Researcher: The site on this bacteriocin fulvocin C-related protein, from an unclassified Alistipes, mixes acidic and basic side chains with tyrosines and polar loops. How can a 64-residue minibinder suit such a patchwork?

The target sequence is: MKKFYLFYGLIISLSMFSCAKEESYSCNKEVDAWVKEHLDEVRSMTRSEWNELDPAVSRACYIAFTPQQKARFWDLKMQQVLALEWTEAERTHIAELRSFIRSNPYIFEPEKLYSDELYDKFDRFMYEWNEKAQSELGWSKQLVGAIAASGYDIVNKTGTARIGGQTDFSPGWGNKIPDCNCNKNHDFCDGNTICTDDPCTESYHGCGWVWTQKCDGLCGMK

The starting binder is: QLFKNHNYAELVDKMDEAEFQEFLAELREAGRESGDVEETEETVKALKRHFRFKMEILAKRRAR

Predicted complex (target, then binder):
């Protein structure tokens, strides 16, 4: 590092190229502009208010939430899930996830701030939780994803999501590349779709486990 | 793209150590060819965690 003037300039340039998307909430320009214009309201929004949003904007609003809002959002999601009829073993398993979320709010901070130890802690918990859910409780991948990898309410034990709200936006004509909606390492795409690397606009979080992981793929057929 | 249809967690769950190391080498080569070296290393780091947790669970089951 003693000859850092030349290398420092090169290193800074390379680092700058990797940080492009931290302040965009959607590739839909109308949605992104709306979230930015209403950011104070979005950052005081409750989960109950979020459930009433137009689905066209709900994910963008979630991306803009503070870490504290995200932690509260997921605690209330777990409460909603627990209101369904579960066996005692299933209820205990959901409660373990809820307890982890309550005890570990760091998971809602940007991943770039994590130490290796914090990465290990979260990834280990989710690996073991998911393995037990499928091997001991017999939960399908769909149900696991509906509980732990989707922020929407679920209406039944097959993992059917309740997505609703009034449409306040029309589709934007200027958006040629969609927002990424899945994490390539932890694929929770629906049914017959998988997380592809088709072109999409990446985000640093909002996908994968508890929506804490980056969105770097797009759910698609084949 | 070598890995267009991703579910790396499911693939890694089926691998032994040698297969896993070959897979990581393939990912790194693809990353160099596409110019995505930094993103590829983040993916490799996450997959190493996943593989380690798998091996620990298997070891616990053998110890029972």
């Amino acid at each position: 590092m003693k000859k850092f003037y030349l290398f420092y300039g090169l290193i800074i340039s390379l680092s700058m190229f990797s940080c492009a998307k931290e302040e965009s909430y959607s590739c839909n320009k109308e949605v992104d502009a709306w979230v930015k214009e209403h950011l104070d309201e979005v950052r005081s929004m409750t989960r109950s208010e979020w459930n009433e949003l137009d689905p066209a904007v709900s994910r963008a609003c979630y991306i803009a939430f503070t870490p504290q809002q995200k932690a509260r959002f997921w605690d209330l999601k777990m409460q909603q899930v627990l209101a369904l009829e579960w066996t005692e073993a299933e209820r205990t398993h959901i409660a373990e996830l809820r307890s982890f979320i309550r005890s570990n709010p760091y998971i809602f901070e940007p991943e770039k701030l994590y130490s290796d130890e914090l990465y290990d802690k979260f990834d280990r918990f989710m690996y073991e939780w998911n393995e037990k859910a499928q091997s001991e409780l017999g939960w399908s991948k769909q149900l696991v994803g509906a509980i732990a990898a989707s922020g929407y309410d679920i209406v039944n034990k097959t993992g059917t999501a309740r997505i609703g709200g009034q449409t306040d936006f029309s589709p934007g004509w200027g958006n040629k590349i969609p927002d990424c909606n899945c994490n390539k390492n932890h694929d929770f795409c629906d049914g017959n779709t998988i997380c592809t690397d088709d072109p999409c606009t990446e985000s640093y979080h909002g996908c994968g486990w508890v929506w804490t992981q980056k969105c770097d793929g797009l759910c698609g057929m084949k | 793209q070598l890995f267009k249809n991703h579910n790396y967690a499911e693939l890694v769950d089926k691998m032994d150590e040698a297969e896993f190391q070959e897979f990581l080498a393939e990912l790194r080569e693809a990353g160099r060819e596409s110019g995505d070296v930094e993103e590829t290393e983040e993916t490799v780091k996450a997959l190493k965690r996943h593989f380690r947790f798998k091996m620990e669970i298997l070891a616990k089951r053998r110890a029972r």

Modeller: Its third helix lies against the target's Tyr127 and nearby charges, while its N-terminal loop reaches toward the target's Lys184 and Asp187. All structures and outcomes here are computed predictions, untested by experiment.

Researcher: Good or bad for binding: Glu56Asp + Arg61Tyr?

Modeller: Bad, as predicted. In the binder's third helix, Glu56 forms a salt bridge with the target's Arg124, and Arg61 with its Glu131. The candidate has no reliable pose. Shortening one side chain and neutralizing the other may disrupt both pairs.

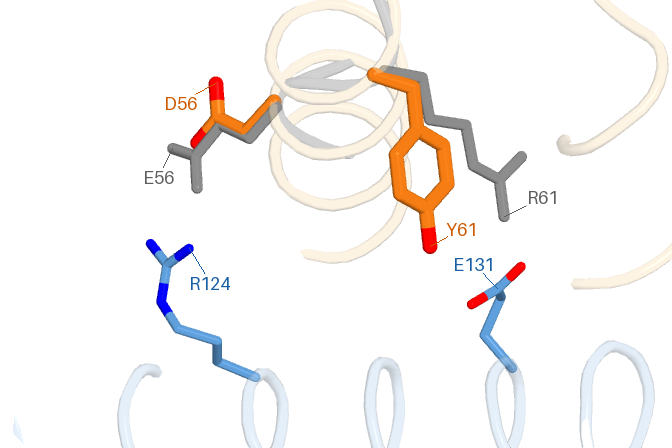
Glu56Asp + Arg61Tyr overlaid on the lead's pose near Arg124 and Glu131, with old side chains gray, new ones orange and target residues blue. Dashes in these pictures mark polar contacts in a single prediction; the text counts only contacts that most of the models share.

Researcher: Judge Ala9Ser + Glu56Lys: does binding drop?

Modeller: Yes, predicted binding drops, and the placement becomes uncertain. Ala9, in the binder's first helix, only grazes the target's Asn185. Putting a positive lysine opposite the target's Arg124 seems the likelier problem.

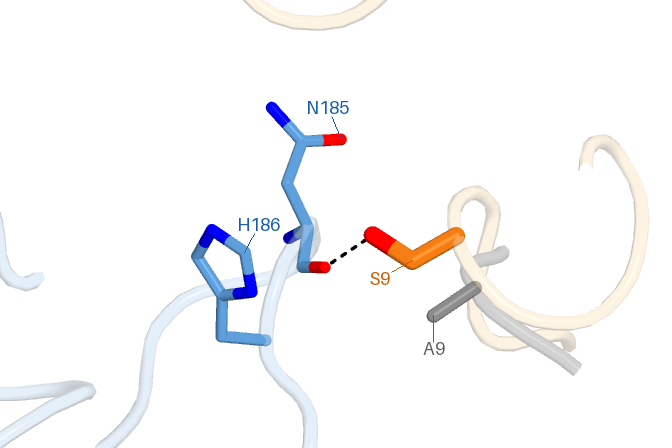
Ala9Ser beside the target's Asn185 and His186.

Researcher: Would Ala9Asp + Glu56Tyr strengthen the grip?

Modeller: No, the modelled grip weakens, with no dependable pose. Tyrosine cannot form the salt bridge to the target's Arg124, and aspartate adds charge near its Asn185. Either could contribute.

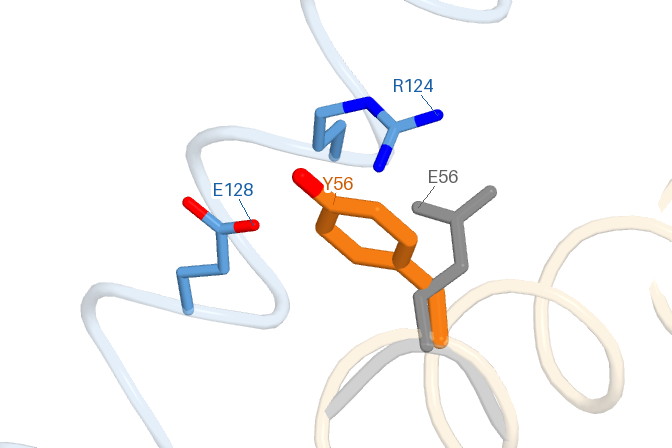
Glu56Tyr overlaid near the target's Arg124 and Glu128.

Researcher: Is Ala46Thr + Arg52Leu + Phe53Glu + Lys54Phe a gain, a loss or neutral?

Modeller: A predicted loss. Along the binder's third helix, Ala46 brushes the target's Asn185, Arg52 pairs with Asp120, Phe53 rests on Asp123, Arg124 and Tyr127, and Lys54 leans on Tyr127. The candidate finds no clear position, perhaps because it removes a charge pair and puts an acid near the target's Asp123.

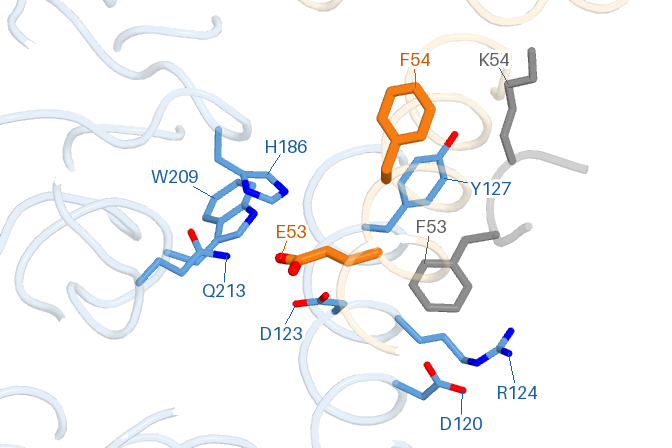
Phe53Glu + Lys54Phe overlaid near the target's Asp123, Arg124 and Tyr127.

Researcher: Is His6Asp + Lys54Leu good or bad?

Modeller: Bad for predicted binding, with the pose unresolved. The binder's loop residue His6 lies against the target's Lys184 and Asp197, so an acid there may meet repulsion as well as attraction. Leucine also alters the side chain facing the target's Tyr127.

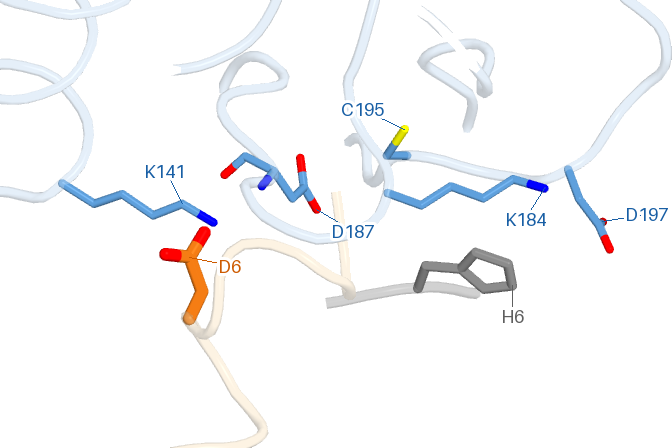
His6Asp overlaid near the target's Lys184, Asp187 and Asp197.

Researcher: Does binding drop with Lys54Met alone?

Modeller: Yes, it is expected to drop, and no convincing pose emerges. Methionine could in principle lie against the target's Tyr127 as lysine does, so the contacts leave this unexplained.

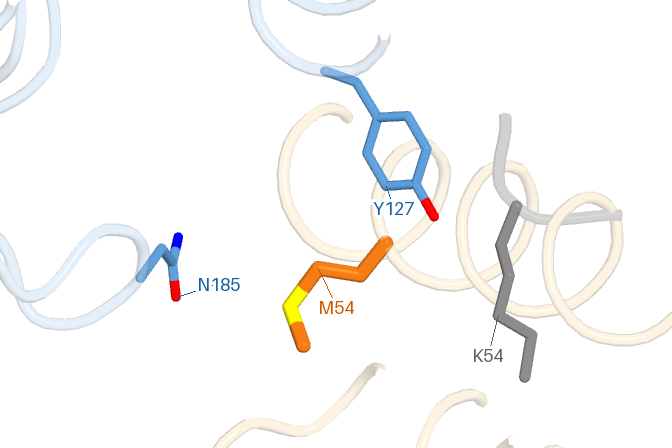
Lys54Met overlaid near the target's Tyr127 and Asn185.

Researcher: Would Ile57Glu tighten the hold?

Modeller: Yes, it strengthens predicted binding and becomes the current lead. In the third helix, Ile57 sits against the target's Tyr127 and Glu131, whereas glutamate just skims Tyr127. The binder's Lys45 also loses its salt bridge to the target's Asp116. These contacts do not explain the gain, though a polar residue may suit such charged surroundings.

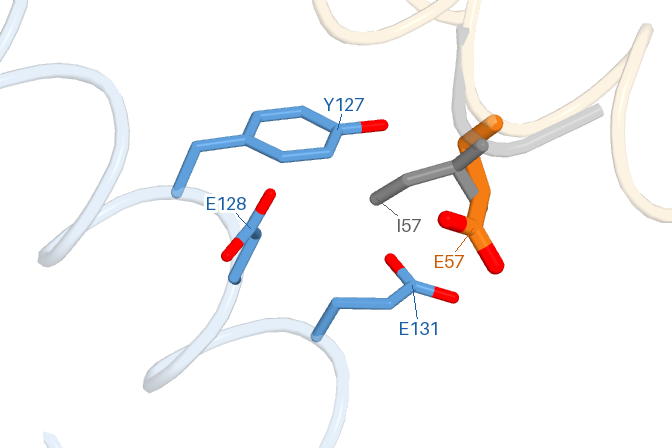
Ile57Glu near the target's Tyr127, Glu128 and Glu131.

Researcher: Label His6Ser + Thr43Arg: gain, loss or neutral?

Modeller: A computed gain, and both mutations are kept. Histidine and serine each touch the target only lightly here. Thr43, in the third helix, grazes the target's Asn185 and Lys214, but arginine settles against Asn185 and pairs with Asp216. That new bridge may outweigh repulsion from the target's Lys184 and Lys214, although serine could share the credit.

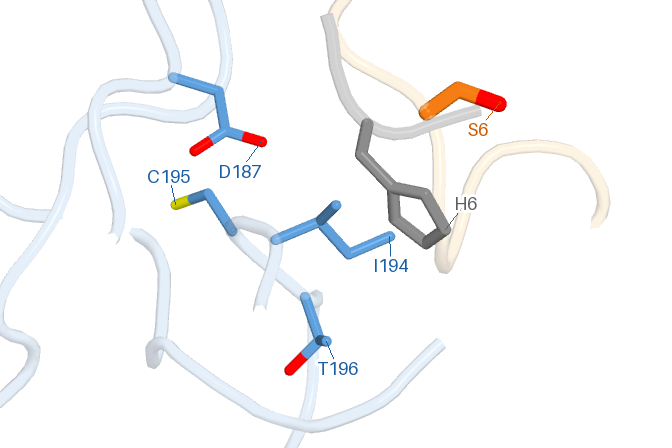
His6Ser near the target's Asp187, Ile194 and Cys195.

Researcher: Good or bad: Glu39Lys + Ala46Asp?

Modeller: Good in the prediction, so this becomes the current lead. The binder's Glu39, in the third helix, pairs with the target's Lys214 but sits near the like-charged Glu202. Lysine instead pairs with Glu202 and hydrogen-bonds to the Asp216 backbone, while the binder's Glu42 takes over Lys214. Asp46 rests on the target's Tyr119 and Asn185, where alanine only brushes Asn185. Better charge matching is a plausible reason, though the N-terminal hydrogen bonds also rearrange.

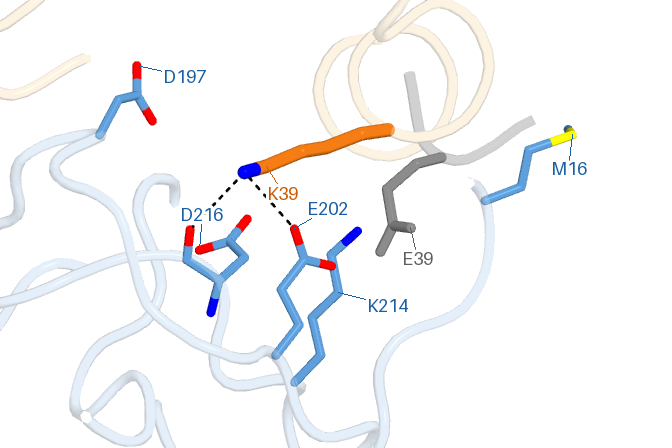
Glu39Lys near the target's Glu202, Lys214 and Asp216.

Researcher: Judge Asn5Ser + Phe53Ile: does binding fall?

Modeller: No, predicted binding climbs, and both carry forward. Loop position 5 stays marginal, near the target's Ile194. Ile53 keeps phenylalanine's contacts with the target's Asp123, Arg124 and Tyr127 while giving up Asp120, so an aromatic ring seems unnecessary. The binder's Asn7 and Tyr8 regain hydrogen bonds to the backbone of the target's Asp187 and Lys184, as its Lys4 and Ser6 lose theirs to Lys184.

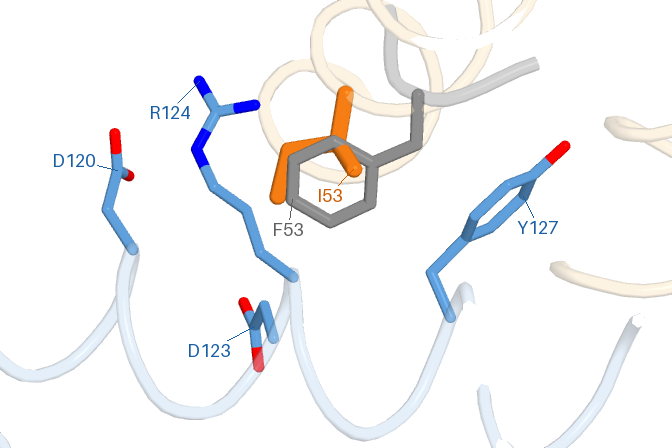
Phe53Ile beside the target's Asp123, Arg124 and Tyr127.

Researcher: Would Asn7Gly + Glu42Thr strengthen the grip?

Modeller: No, the predicted grip weakens sharply, leaving no trustworthy pose. The binder's loop residue Asn7 nestles against the target's Asn185, His186 and Asp187, hydrogen-bonding to the backbone of the latter two. Glycine removes that side chain, and threonine removes the charge paired with the target's Lys214. The combination may cost too much.

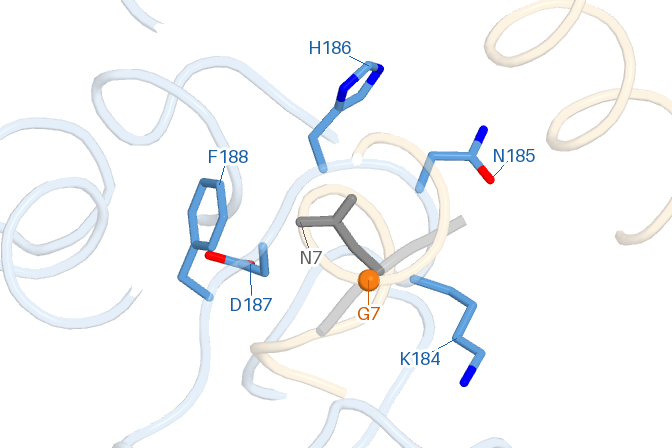
Asn7Gly overlaid near the target's Asn185, His186 and Asp187.

Researcher: Gain, loss or neutral for Asn7Gly + Arg61Lys?

Modeller: A large predicted loss, again without a settled pose. The asparagine side chain goes, and lysine, though positive, may not reach the target's Glu131 as arginine does. Their effects cannot be separated.

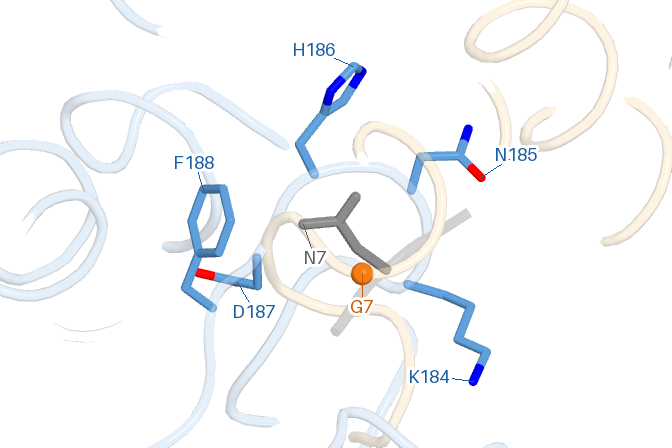
Asn7Gly overlaid beside the target's loop from Lys184 to Phe188.

Researcher: Is Ser5Lys + Arg49Glu + Lys54Leu + Glu56Asp good or bad?

Modeller: Very bad in the prediction, with no reliable placement. Arg49, in the binder's third helix, lies on the target's Tyr119 and pairs with Asp123, so glutamate would bring two acids together. That is a plausible cause, but the other mutations also change side chains facing the target's Ile194, Tyr127 and Arg124.

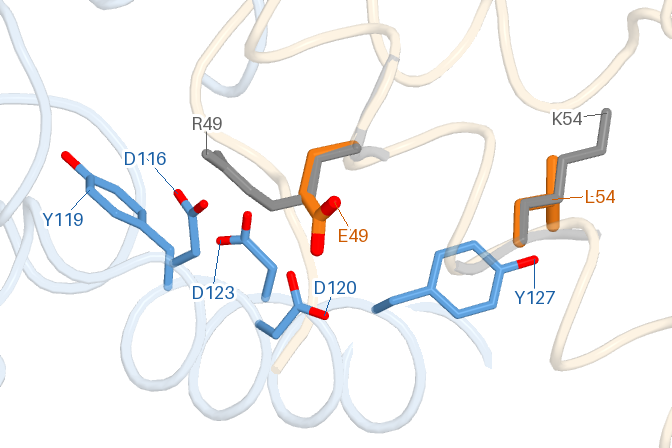
Arg49Glu + Lys54Leu overlaid near the target's Tyr119, Asp123 and Tyr127.

Researcher: Does binding drop with Glu42Thr + Lys54Met?

Modeller: No, predicted binding holds about steady, and the current lead stays. Thr42 loses the bridge to the target's Lys214 and makes no lasting contact, while Met54 lies on Tyr127 as lysine does. The binder's Lys39 also loses its hydrogen bond to the target's Asp216. So the Lys214 bridge looks dispensable here, and methionine's effect seems to depend on context.

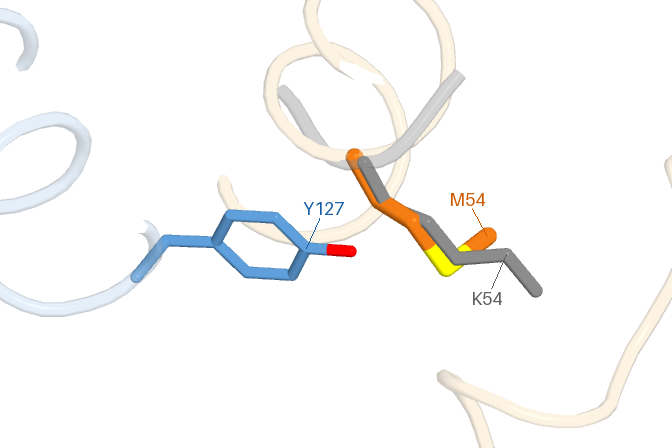
Lys54Met against the target's Tyr127.

Researcher: Would Asn7His + Glu57Asn improve the hold?

Modeller: No, the modelled hold weakens. His7 hydrogen-bonds to the target's Lys141 and the Asn185 backbone, in place of asparagine's bonds to His186 and Asp187. In the current lead, Glu57 pairs with the target's Arg124 and touches Tyr127 and Glu128, whereas Asn57 keeps only Tyr127. Losing that pair may matter, as may the loss of the binder's Lys39 hydrogen bond.

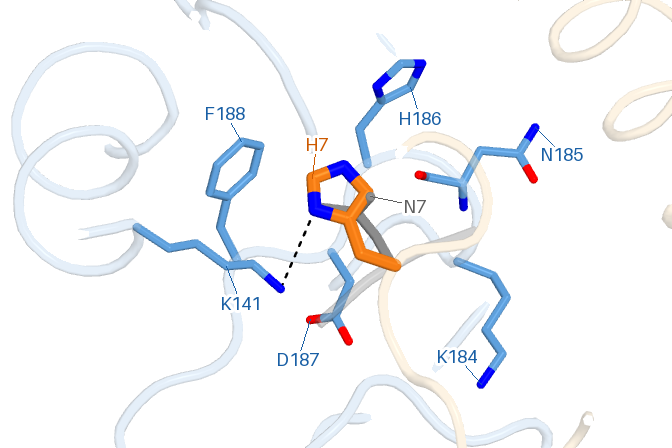
Asn7His near the target's Lys141, Asn185, His186 and Asp187.

Researcher: Label Gln1Ser + Phe3Leu + Asn7Gly + Lys54Met: gain, loss or neutral?

Modeller: A predicted gain, and all four are kept. In the binder's loop, position 1 stays clear of the target, and Leu3 brushes its Lys184 where phenylalanine makes no steady contact. Gly7 trades asparagine's contacts for a backbone-to-backbone hydrogen bond with Lys184. The binder's Ser6 now touches Lys184 and hydrogen-bonds to Asp187, Met54 stays on Tyr127, and Lys39 loses its bond to Asp216. Glycine may let the loop reseat, but since it also appears in two heavy losses, any benefit seems to depend on accompanying mutations.

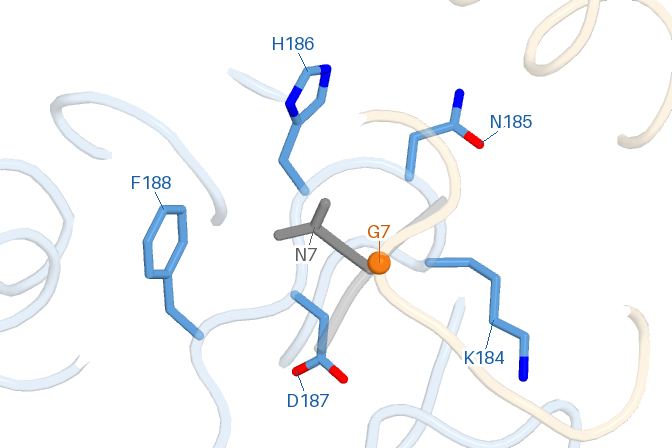
Asn7Gly beside the target's Lys184, Asn185 and Asp187.

Researcher: Which design comes out best overall?

Modeller: That last candidate, which has a confidently modelled interface and is predicted to bind far better than the start.

Its sequence is: SLLKSSGYAELVDKMDEAEFQEFLAELREAGRESGDVEKTEERVKDLKRHFRIMMEELAKRRAR

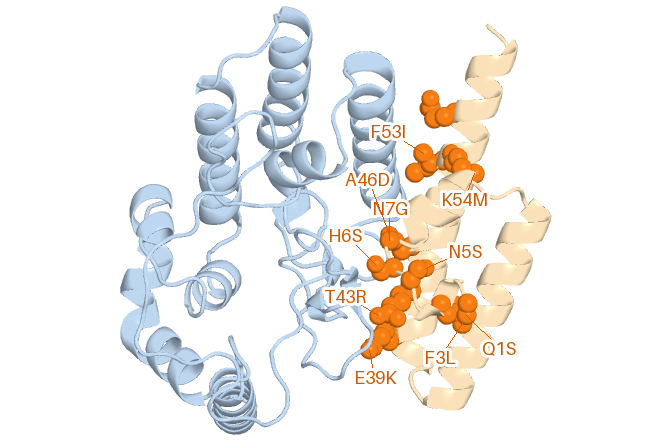
The final complex, with the target pale blue, the binder pale orange and side chains that differ from the start as orange spheres.

Researcher: What does this target want from a binder?

Modeller: The predictions favor charges matched locally along the binder's third helix. Basic Lys39, Arg43, Arg49, Arg52 and Arg61 meet, in order, the target's Glu202, Asp197 with Asp216, Asp123, Asp120 and Glu131. Acidic Glu56 meets the target's Arg124, and Glu10 in the first helix meets Lys141.

Around the target's Tyr127, they favor side chains that can lie against it, here the binder's His50, Ile53 and Met54, with glutamate rather than isoleucine at 57. The target's Lys184 and Asn185 offer backbone hydrogen bonds to binder residues 5 to 9, where small serine and glycine fit the final loop. The binder's Asp46 adds hydrogen bonds to the target's Asn185 and His186.

The predictions argue against acids at binder positions 49 and 53, and against replacing Glu56 or Arg61, though those mutations only appear in combinations. Avoid assuming that Gly7 or Met54 will help in another background, since each appears in both losing and winning candidates.